An arginine projecting from a loop is the most distinctive residue of this site on a ThiS family protein from Actinomycetes. The starting antibody Fv meets it with paired aspartates, while covering nearby strands that bear hydrophobic side chains and another arginine. All structures and effects on binding described here are computational predictions, not measurements.

Target sequence: MRENDGDTVGVQVRFFAAAAEAAGTDVATVQVARDLSVAETAAQAGGCGSDLNRVLSISSYLVGGLRESGQKRLADLDDLTDLTIDVLPPFAGG

Starting Fv: VH: QVQLVQSGAEVKKPGASVKVSCKGSGYTFTDYWMHWVRQAPGQRLEWIGEIFPDKLATKYNQKFKGRVTLTVDISASTAYMELSSLRSEDTAVYYCARLRWFRPWTGTLDIWGQGTLVTVSS VL: DVVMTQSPLSLPVTPGEPASISCRSSQSLQSHNSFVTLNWYLQKPGQSPQLLIYGISNRFSGVPDRFSGSGSGTDFTLKISRVEAEDVGVYYCMQRSATSLTFGQGTKVEIK

The predicted pose of the binder on its target:
């Protein structure tokens, strides 16, 4: 049985360039389960559209300002307080 | 030691462009967001934008979008801020500053360049 | 945008006495789940800003313990327990959000 109360993580996601276009926003905040990956969290924050998922599959990620794999599970991060993810697609110039 | 060293003062006419440089040393340049902030005489500090050097990701203060361009030269560990269509109101000291993430929830500007005075006058 | 309002804007002090600077934000800056935080900077005469306090109350490396920050919600305070001559300059509060950084007007601390 999953414990959703107290097992969720608040995450702010910033989207750049093609990721922002596909998500329809520059920033979103979500509460997600700890077992999601960085990329899965960004997908939920951006509305899980097929265009966004395509961009996410080729994007780089920063977690708390540090480079991180999109496959990294949130539960495996050192600190989940006020967690911030930056989604940087290959063509991220603003 | 971590340092940000900026290019020298500039005097420009209205309508011109200016490009200010900011060289980082003593740290891994491509690991940190670089921010730009300006301060007009007697005014508060005003954020211009940010760039992540490795991916060239940028975000700009909407006030400057369309007139400002942030770039980097990774091989020289140098960030650039170019402001076009200058007006007298753009007269200010322009700063670069590195964003550092502090545990648990603070990313803030820990190291600042010395500032570059840009004067726009006819 | 989050507007930061400082008071007082000018603070003449006698060395050895305490000083207190207030910063009010137009929106709550709770560290948890707000993803927005409050920082303090000092700009000494002729110098660039330098970081004093990050995350409301954490002193940056090398900052004397006479500086302290506190507050929550929309009300924040920087205190200097005993002002020294080297503490003169303009103090700024700053918030950083996902989309912007916003500074207060500054509080000029000077020896009277």
């Amino acid at each position: 049985m999953r414990e959703n109360d107290g097992d969720t993580v608040g995450v702010q996601v910033r989207f750049f360039a093609a990721a922002a276009e596909a998500a329809g926003t520059d920033v979103a905040t979500v509460q997600v389960a700890r077992d999601l990956s960085v990329a899965e969290t960004a997908a939920q924050a951006g509305g899980c559209g097929s265009d966004l998922n395509r961009v996410l599959s080729i994007s780089s990620y920063l977690v708390g300002g540090l480079r991180e794999s999109g496959q990294k599970r949130l539960a495996d991060l050192d600190d989940l307080t006020d967690l911030t993810i930056d989604v940087l697609p290959p063509f991220a110039g603003g | 030691q971590v340092q940000l060293v900026q290019s020298g003062a500039e005097v420009k006419k209205p309508g011109a462009s200016v490009k200010v440089s900011c060289k980082g040393s003593g740290y891994t340049f491509t690991d940190y967001w670089m921010h730009w902030v300006r301060q007009a005489p007697g005014q508060r500090l005003e954020w211009i934008g940010e760039i992540f050097p490795d991916k060239l990701a940028t975000k700009y203060n909407q006030k400057f979008k369309g007139r400002v361009t942030l770039t980097v030269d990774i091989s020289a560990s140098t960030a650039y801020m170019e402001l076009s269509s200058l007006r007298s109101e753009d007269t200010a000291v322009y700063y670069c500053a590195r964003l550092r993430w502090f545990r648990p929830w603070t990313g803030t500007l820990d190291i600042w360049g010395q500032g570059t005075l840009v004067t726009v006058s006819s | 945008d989050v507007v930061m309002t400082q008071s007082p804007l000018s603070l003449p002090v006698t060395p050895g006495e305490p000083a207190s600077i207030s910063c009010r934000s137009s929106q709550s800056l709770q560290s948890h789940n707000s993803f927005v935080t409050l920082n303090w900077y000092l700009q000494k005469p002729g110098q660039s800003p330098q970081l004093l306090i990050y995350g409301i109350s954490n002193r940056f490396s090398g900052v004397p313990d006479r500086f302290s920050g506190s507050g929550s919600g929309t009300d924040f305070t920087l205190k200097i327990s005993r002002v020294e001559a080297e503490d003169v300059g303009v103090y700024y509060c700053m918030q950083r959000s996902a989309t912007s950084l916003t500074f207060g007007q500054g509080t000029k601390v000077e020896i009277k």

The prefixes H: and L: mark the antibody's heavy and light chains, and unprefixed residues belong to the target. Numbering is sequential along each chain. Each trial modifies the template, the best design so far.

## Trial 1: H:31 and H:58

With H:aspartate 31 to asparagine and H:threonine 58 to aspartate, the binder is predicted to underperform the template by far. H:Asp31 forms a salt bridge with Arg67, the loop arginine, whereas H:Thr58 only grazes Phe16. The variant has no reliable pose. Losing the charge pair is a plausible cause, though the new aspartate may contribute.

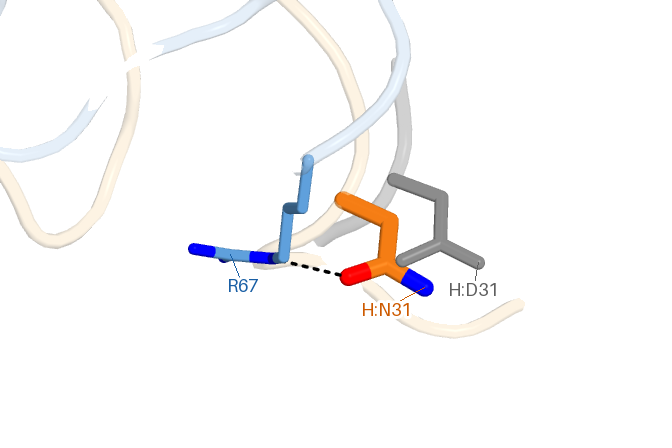
H:aspartate 31 to asparagine beside Arg67, with the old side chain gray, the new one orange and the target blue. In every panel, a dashed line is a polar contact in that particular model; the description keeps to bonds found in a majority of the models.

## Trial 2: H:55 and H:57

For H:lysine 55 to asparagine with H:alanine 57 to glutamine, we expect much weaker binding. H:Lys55 hydrogen-bonds to Ser60 and lies against Leu88, and H:Ala57 rests on Phe16. The variant cannot be placed with confidence, perhaps because glutamine needs more room than alanine.

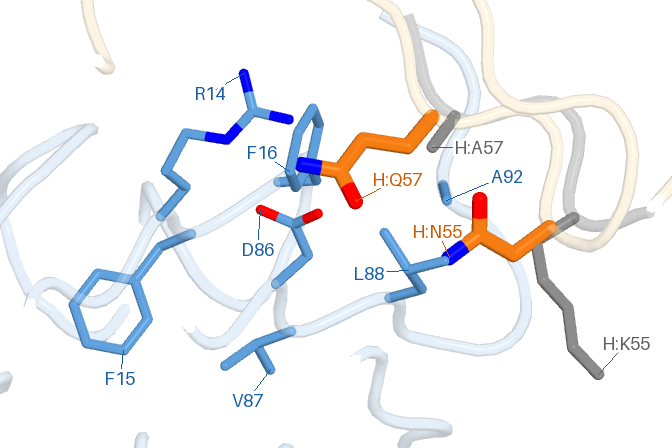
H:lysine 55 to asparagine and H:alanine 57 to glutamine, overlaid on the earlier pose near Phe16 and Leu88.

## Trial 3: H:57 and H:105

With H:alanine 57 to serine and H:tryptophan 105 to leucine, the binder likely ranks far below the template. The original residues touch Phe16 and Thr81, respectively. A hydroxyl may suit the phenyl ring less than a methyl does, but no dependable pose emerges and neither substitution is isolated.

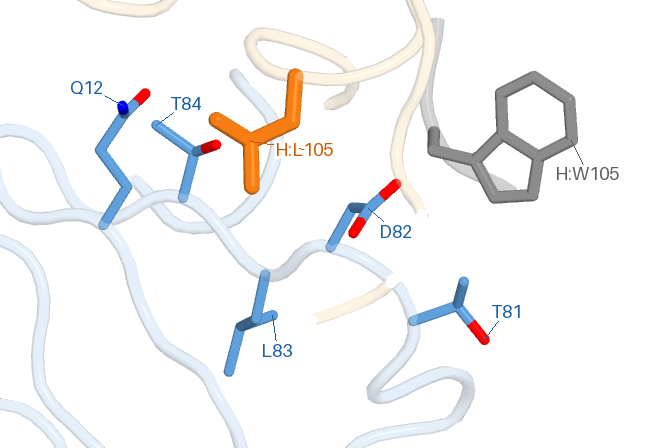
H:tryptophan 105 to leucine, overlaid on the earlier pose near Thr81 and Asp82.

## Trial 4: H:57 and L:98

The variant with H:alanine 57 to isoleucine and L:alanine 98 to leucine loses much of its predicted affinity. L:Ala98 nestles against Gln12, Arg14 and Val27, its backbone hydrogen-bonded to Arg14. Extra bulk here or against Phe16 could hold the surfaces apart, although the variant's placement is uncertain.

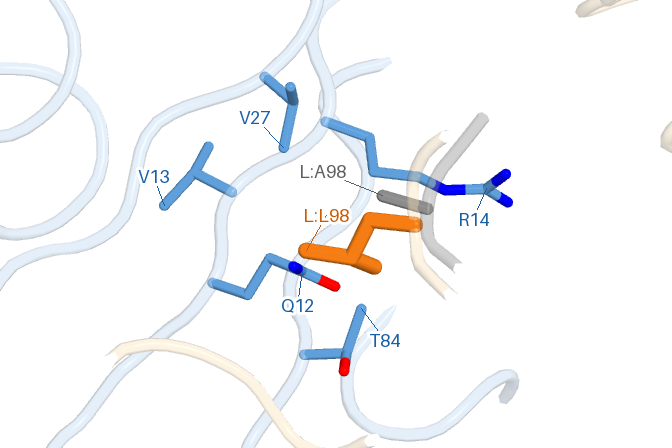
L:alanine 98 to leucine, overlaid on the earlier pose near Gln12, Arg14 and Val27.

## Trial 5: H:58 and H:101

Substituting H:threonine 58 to isoleucine and H:tryptophan 101 to tyrosine gives the stronger predicted binder, which becomes the template. H:Ile58 grazes Phe16 as threonine does, while H:Tyr101 extends the contact with Gly64 to Gly65. The smaller ring may settle better on this exposed backbone, but either substitution could be responsible. The gain comes despite loss of the hydrogen bond from H:Lys55 to Ser60.

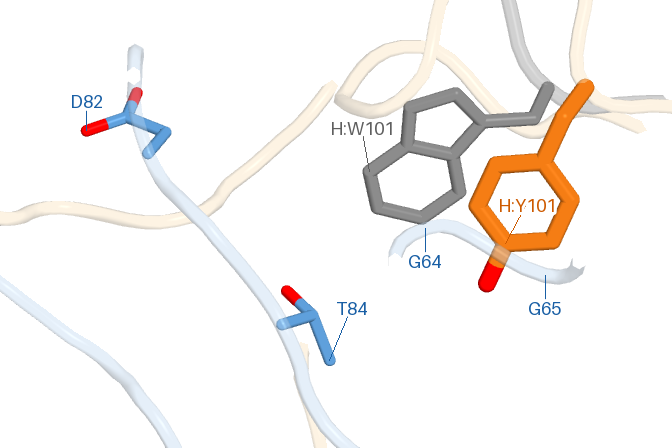
H:tryptophan 101 to tyrosine beside Gly64 and Gly65.

## Trial 6: H:55 and H:56

Assessed against the target, the variant with H:lysine 55 to valine and H:leucine 56 to glycine is computed to bind more strongly. H:Lys55 now only brushes Phe91, whereas valine packs against both Leu88 and Phe91. Glycine gives up most of the contact H:Leu56 makes with Phe91. Together they may fit this hydrophobic patch better, and both are carried forward.

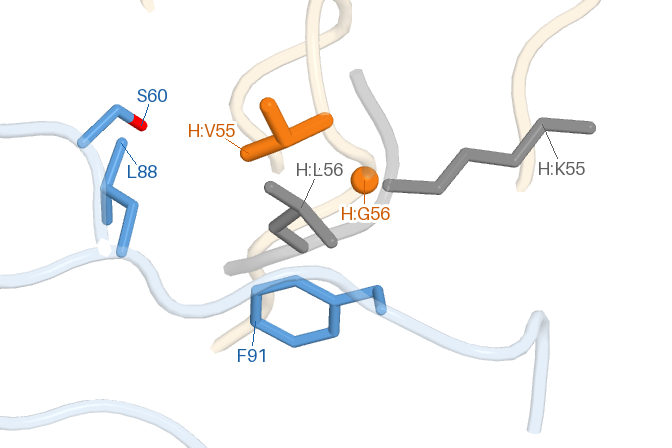
H:lysine 55 to valine and H:leucine 56 to glycine near Ser60, Leu88 and Phe91, with the old binder overlaid on the new pose.

## Trial 7: H:50 and H:59

With H:glutamate 50 to glutamine and H:lysine 59 to valine, the modelled binder greatly underperforms the template. H:Glu50 pairs with Arg14. H:Lys59 pairs with Asp26, hydrogen-bonds to the Phe15 backbone and lies along Phe16. Neutral replacements can form neither salt bridge, which may explain the lack of a credible pose.

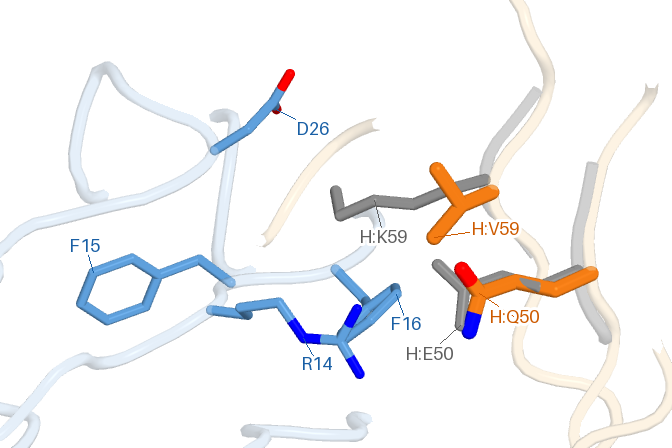
H:glutamate 50 to glutamine and H:lysine 59 to valine near Arg14, Phe15, Phe16 and Asp26.

## Trial 8: L:32

For L:histidine 32 to serine, we expect binding on par with the template's. Histidine only skims Asp82 and serine makes no lasting contact, so little seems at stake. The template keeps histidine.

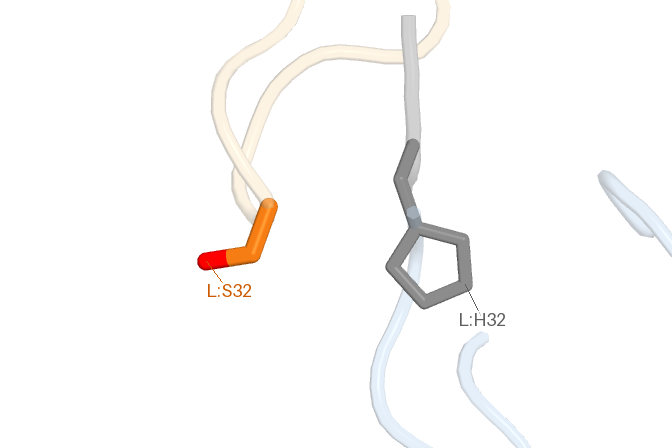
L:histidine 32 to serine, with the old binder overlaid on the new pose.

## Trial 9: H:57 and L:35

With H:alanine 57 to isoleucine and L:phenylalanine 35 to threonine, the binder likely ranks far below the template. H:Ala57 now touches Phe16 and Phe91, and L:Phe35 spreads across Gly10, Val11, Gln12, Thr29 and Asp82. No trustworthy pose results. Crowding at the first site, lost coverage at the second, or both could account for this.

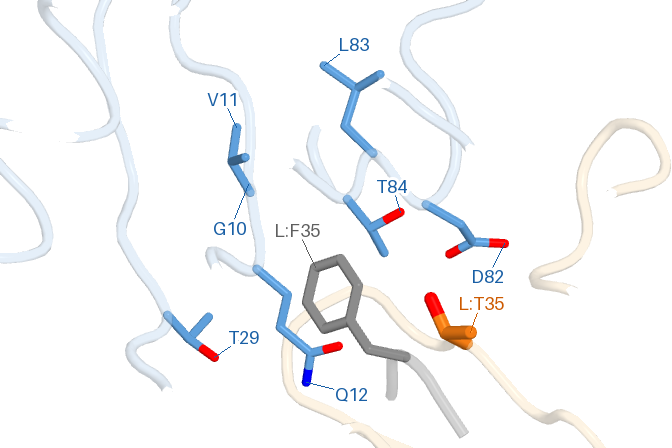
L:phenylalanine 35 to threonine near Gly10, Val11, Gln12, Thr29 and Asp82.

## Trial 10: H:31 and H:58

The variant with H:aspartate 31 to leucine and H:isoleucine 58 to valine suffers a large loss of predicted affinity. Leucine merely brushes Gly65, and Arg67 loses both that salt bridge and its hydrogen bond to the H:Thr30 backbone. A new contact between H:Pro104 and Thr81 does not compensate. Since H:Val58 grazes Phe16 and Phe91 just as isoleucine does, the missing carboxylate is the likelier cause.

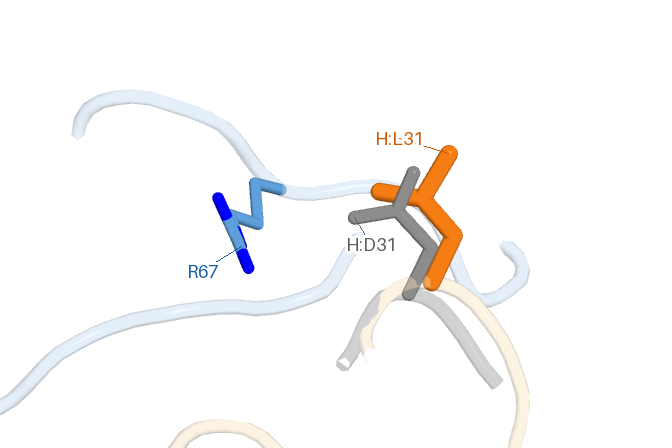
H:aspartate 31 to leucine beside Arg67.

## Trial 11: H:105

Substituting H:tryptophan 105 to glycine gives the stronger predicted binder and a new template. Tryptophan presses against Gly64, Asp79 and Asp82, whereas glycine scarcely reaches Thr81 and Asp82. Meanwhile H:Arg103 regains the salt bridge to Asp79 seen in the starting design. Removing the side chain may free the loop to make this charge pair.

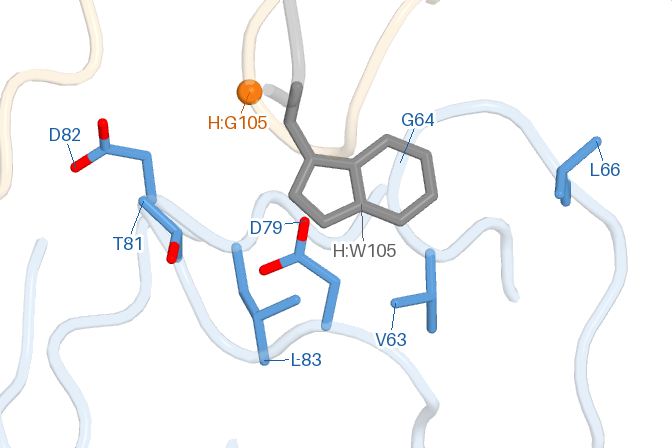
H:tryptophan 105 to glycine near Gly64, Asp79, Thr81 and Asp82.

## Trial 12: L:98

The L:alanine 98 to aspartate variant is computed to bind far less strongly than the template. Aspartate still touches Gln12 and Val27, but instead of pairing with Arg14 it loses both the packing and the backbone hydrogen bond there. The bridge from H:Arg103 to Asp79 also disappears. Close fit seems to matter more here than complementary charge.

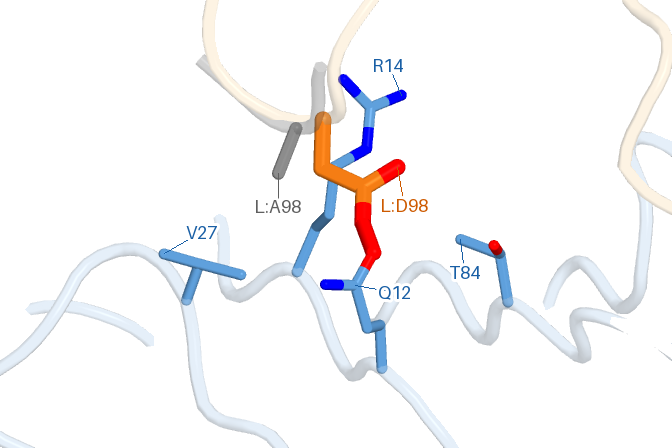
L:alanine 98 to aspartate near Gln12, Arg14 and Val27.

## Trial 13: H:101 and L:35

With H:tyrosine 101 to serine and L:phenylalanine 35 to threonine, the binder is predicted to fall far short of the template. Serine hydrogen-bonds to the Gly64 backbone and touches Leu66, while threonine only grazes Thr81. The pose shifts: H:Trp33 gains a hydrogen bond to Asp86 and H:Phe52 meets Arg67, but H:Lys59 loses its bonds to Phe15 and Asp26, and L:Ala98 leaves Val27. One or both lost rings may hold the antibody in register.

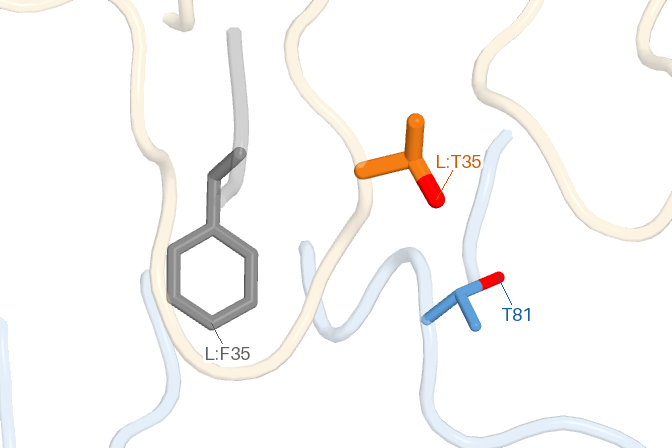
L:phenylalanine 35 to threonine near Thr81, with the old binder overlaid on the new pose.

## Trial 14: H:31 and H:54

For H:aspartate 31 to alanine with H:aspartate 54 to serine, we expect much weaker binding. Both salt bridges to Arg67 vanish, as does its bond to the H:Thr30 backbone, and alanine only skims Gly65. Hydrogen bonds from H:Ser54 to Arg67 and from H:Trp33 to Asp86 apparently cannot replace the charge pairs.

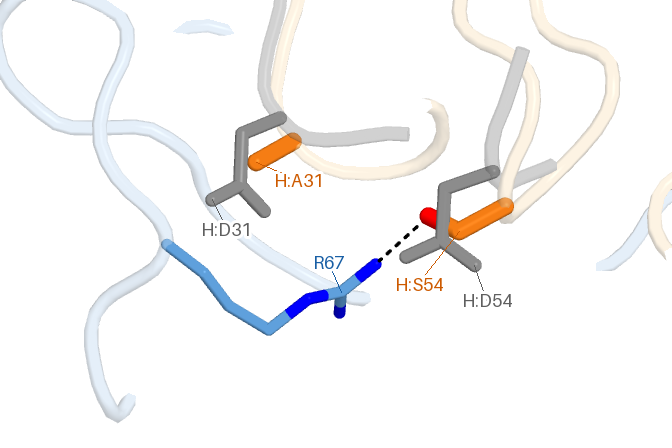
H:aspartate 31 to alanine and H:aspartate 54 to serine beside Arg67.

## Trial 15: H:54 and L:96

With H:aspartate 54 to serine and L:arginine 96 to leucine, the binder likely ranks far below the template. Leucine removes a positive charge near Arg14, which might ease repulsion, but serine forfeits a salt bridge to Arg67. Without a reliable pose, it is unclear whether that loss dominates or L:Arg96 has a role of its own.

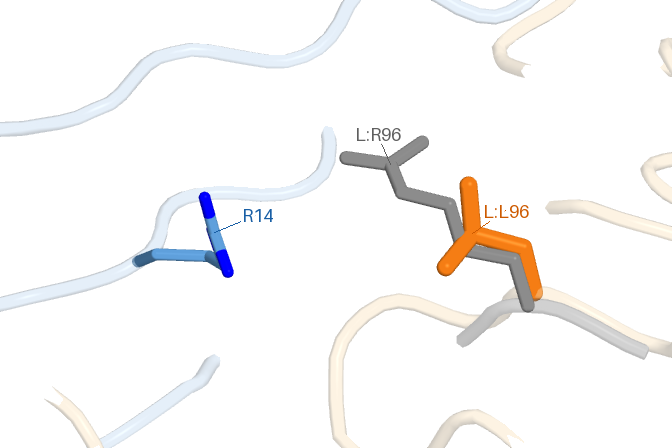
L:arginine 96 to leucine, overlaid on the earlier pose beside Arg14.

## Trial 16: L:32

The L:histidine 32 to glycine variant roughly keeps its predicted affinity. Neither residue has a steady hold on the target, consistent with a position at the rim of the interface. The template is unchanged.

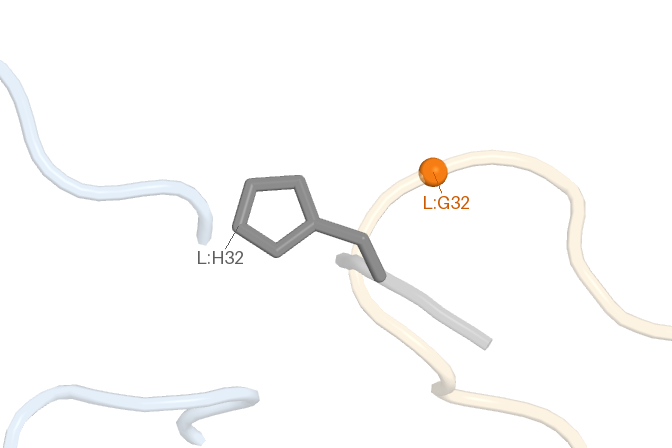
L:histidine 32 to glycine, with the old binder overlaid on the new pose.

## Trial 17: H:101 and L:98

Substituting H:tyrosine 101 to serine and L:alanine 98 to glutamine gives by far the weaker predicted binder. One change removes the ring covering Gly64 and Gly65, and the other adds bulk beside Gln12, Arg14 and Val27. Either could explain why the variant finds no convincing placement.

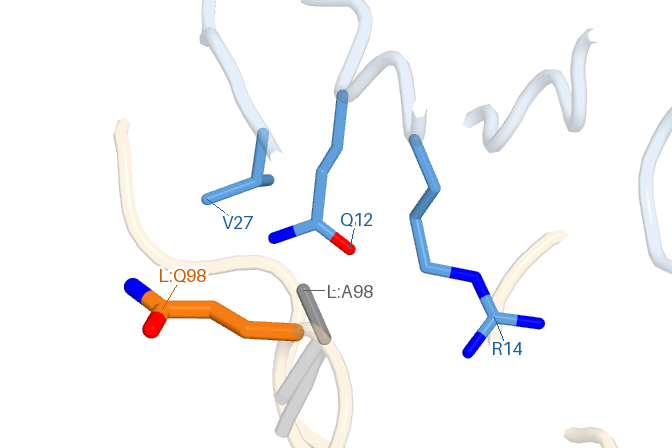
L:alanine 98 to glutamine near Gln12, Arg14 and Val27.

## What the predictions favor

The best design is that of trial 11, predicted to bind far better than the start. It carries H:Val55, H:Gly56, H:Ile58, H:Tyr101 and H:Gly105.

Final Fv: VH: QVQLVQSGAEVKKPGASVKVSCKGSGYTFTDYWMHWVRQAPGQRLEWIGEIFPDVGAIKYNQKFKGRVTLTVDISASTAYMELSSLRSEDTAVYYCARLRYFRPGTGTLDIWGQGTLVTVSS VL: DVVMTQSPLSLPVTPGEPASISCRSSQSLQSHNSFVTLNWYLQKPGQSPQLLIYGISNRFSGVPDRFSGSGSGTDFTLKISRVEAEDVGVYYCMQRSATSLTFGQGTKVEIK

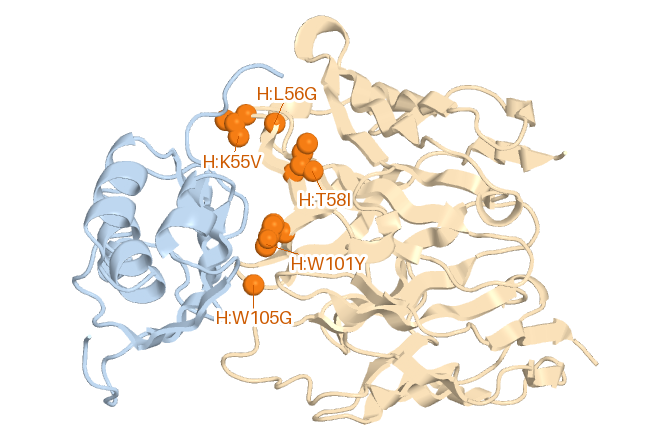
The final complex, with the target pale blue, the binder pale orange and side chains that differ from the start as orange spheres.

The predictions favor matched charges around a hydrophobic patch. Carboxylates at H:31 and H:54 hold Arg67, H:Glu50 meets Arg14, and H:Lys59 and H:Arg103 answer Asp26 and Asp79. H:Trp33, H:Phe52 and H:Val55 cover the patch formed by Phe16, Leu62, Leu88 and Phe91. Aromatic rings suit H:101, over the target's glycines, and L:35, across its strands.

Elsewhere they favor small residues: alanine at H:57 and L:98, and glycine at H:105. L:32 tolerates serine or glycine. Although much of the evidence comes from paired substitutions, it argues against neutralizing the salt bridges, replacing the rings at H:101 and L:35 with small polar side chains, or enlarging the close-fitting alanines.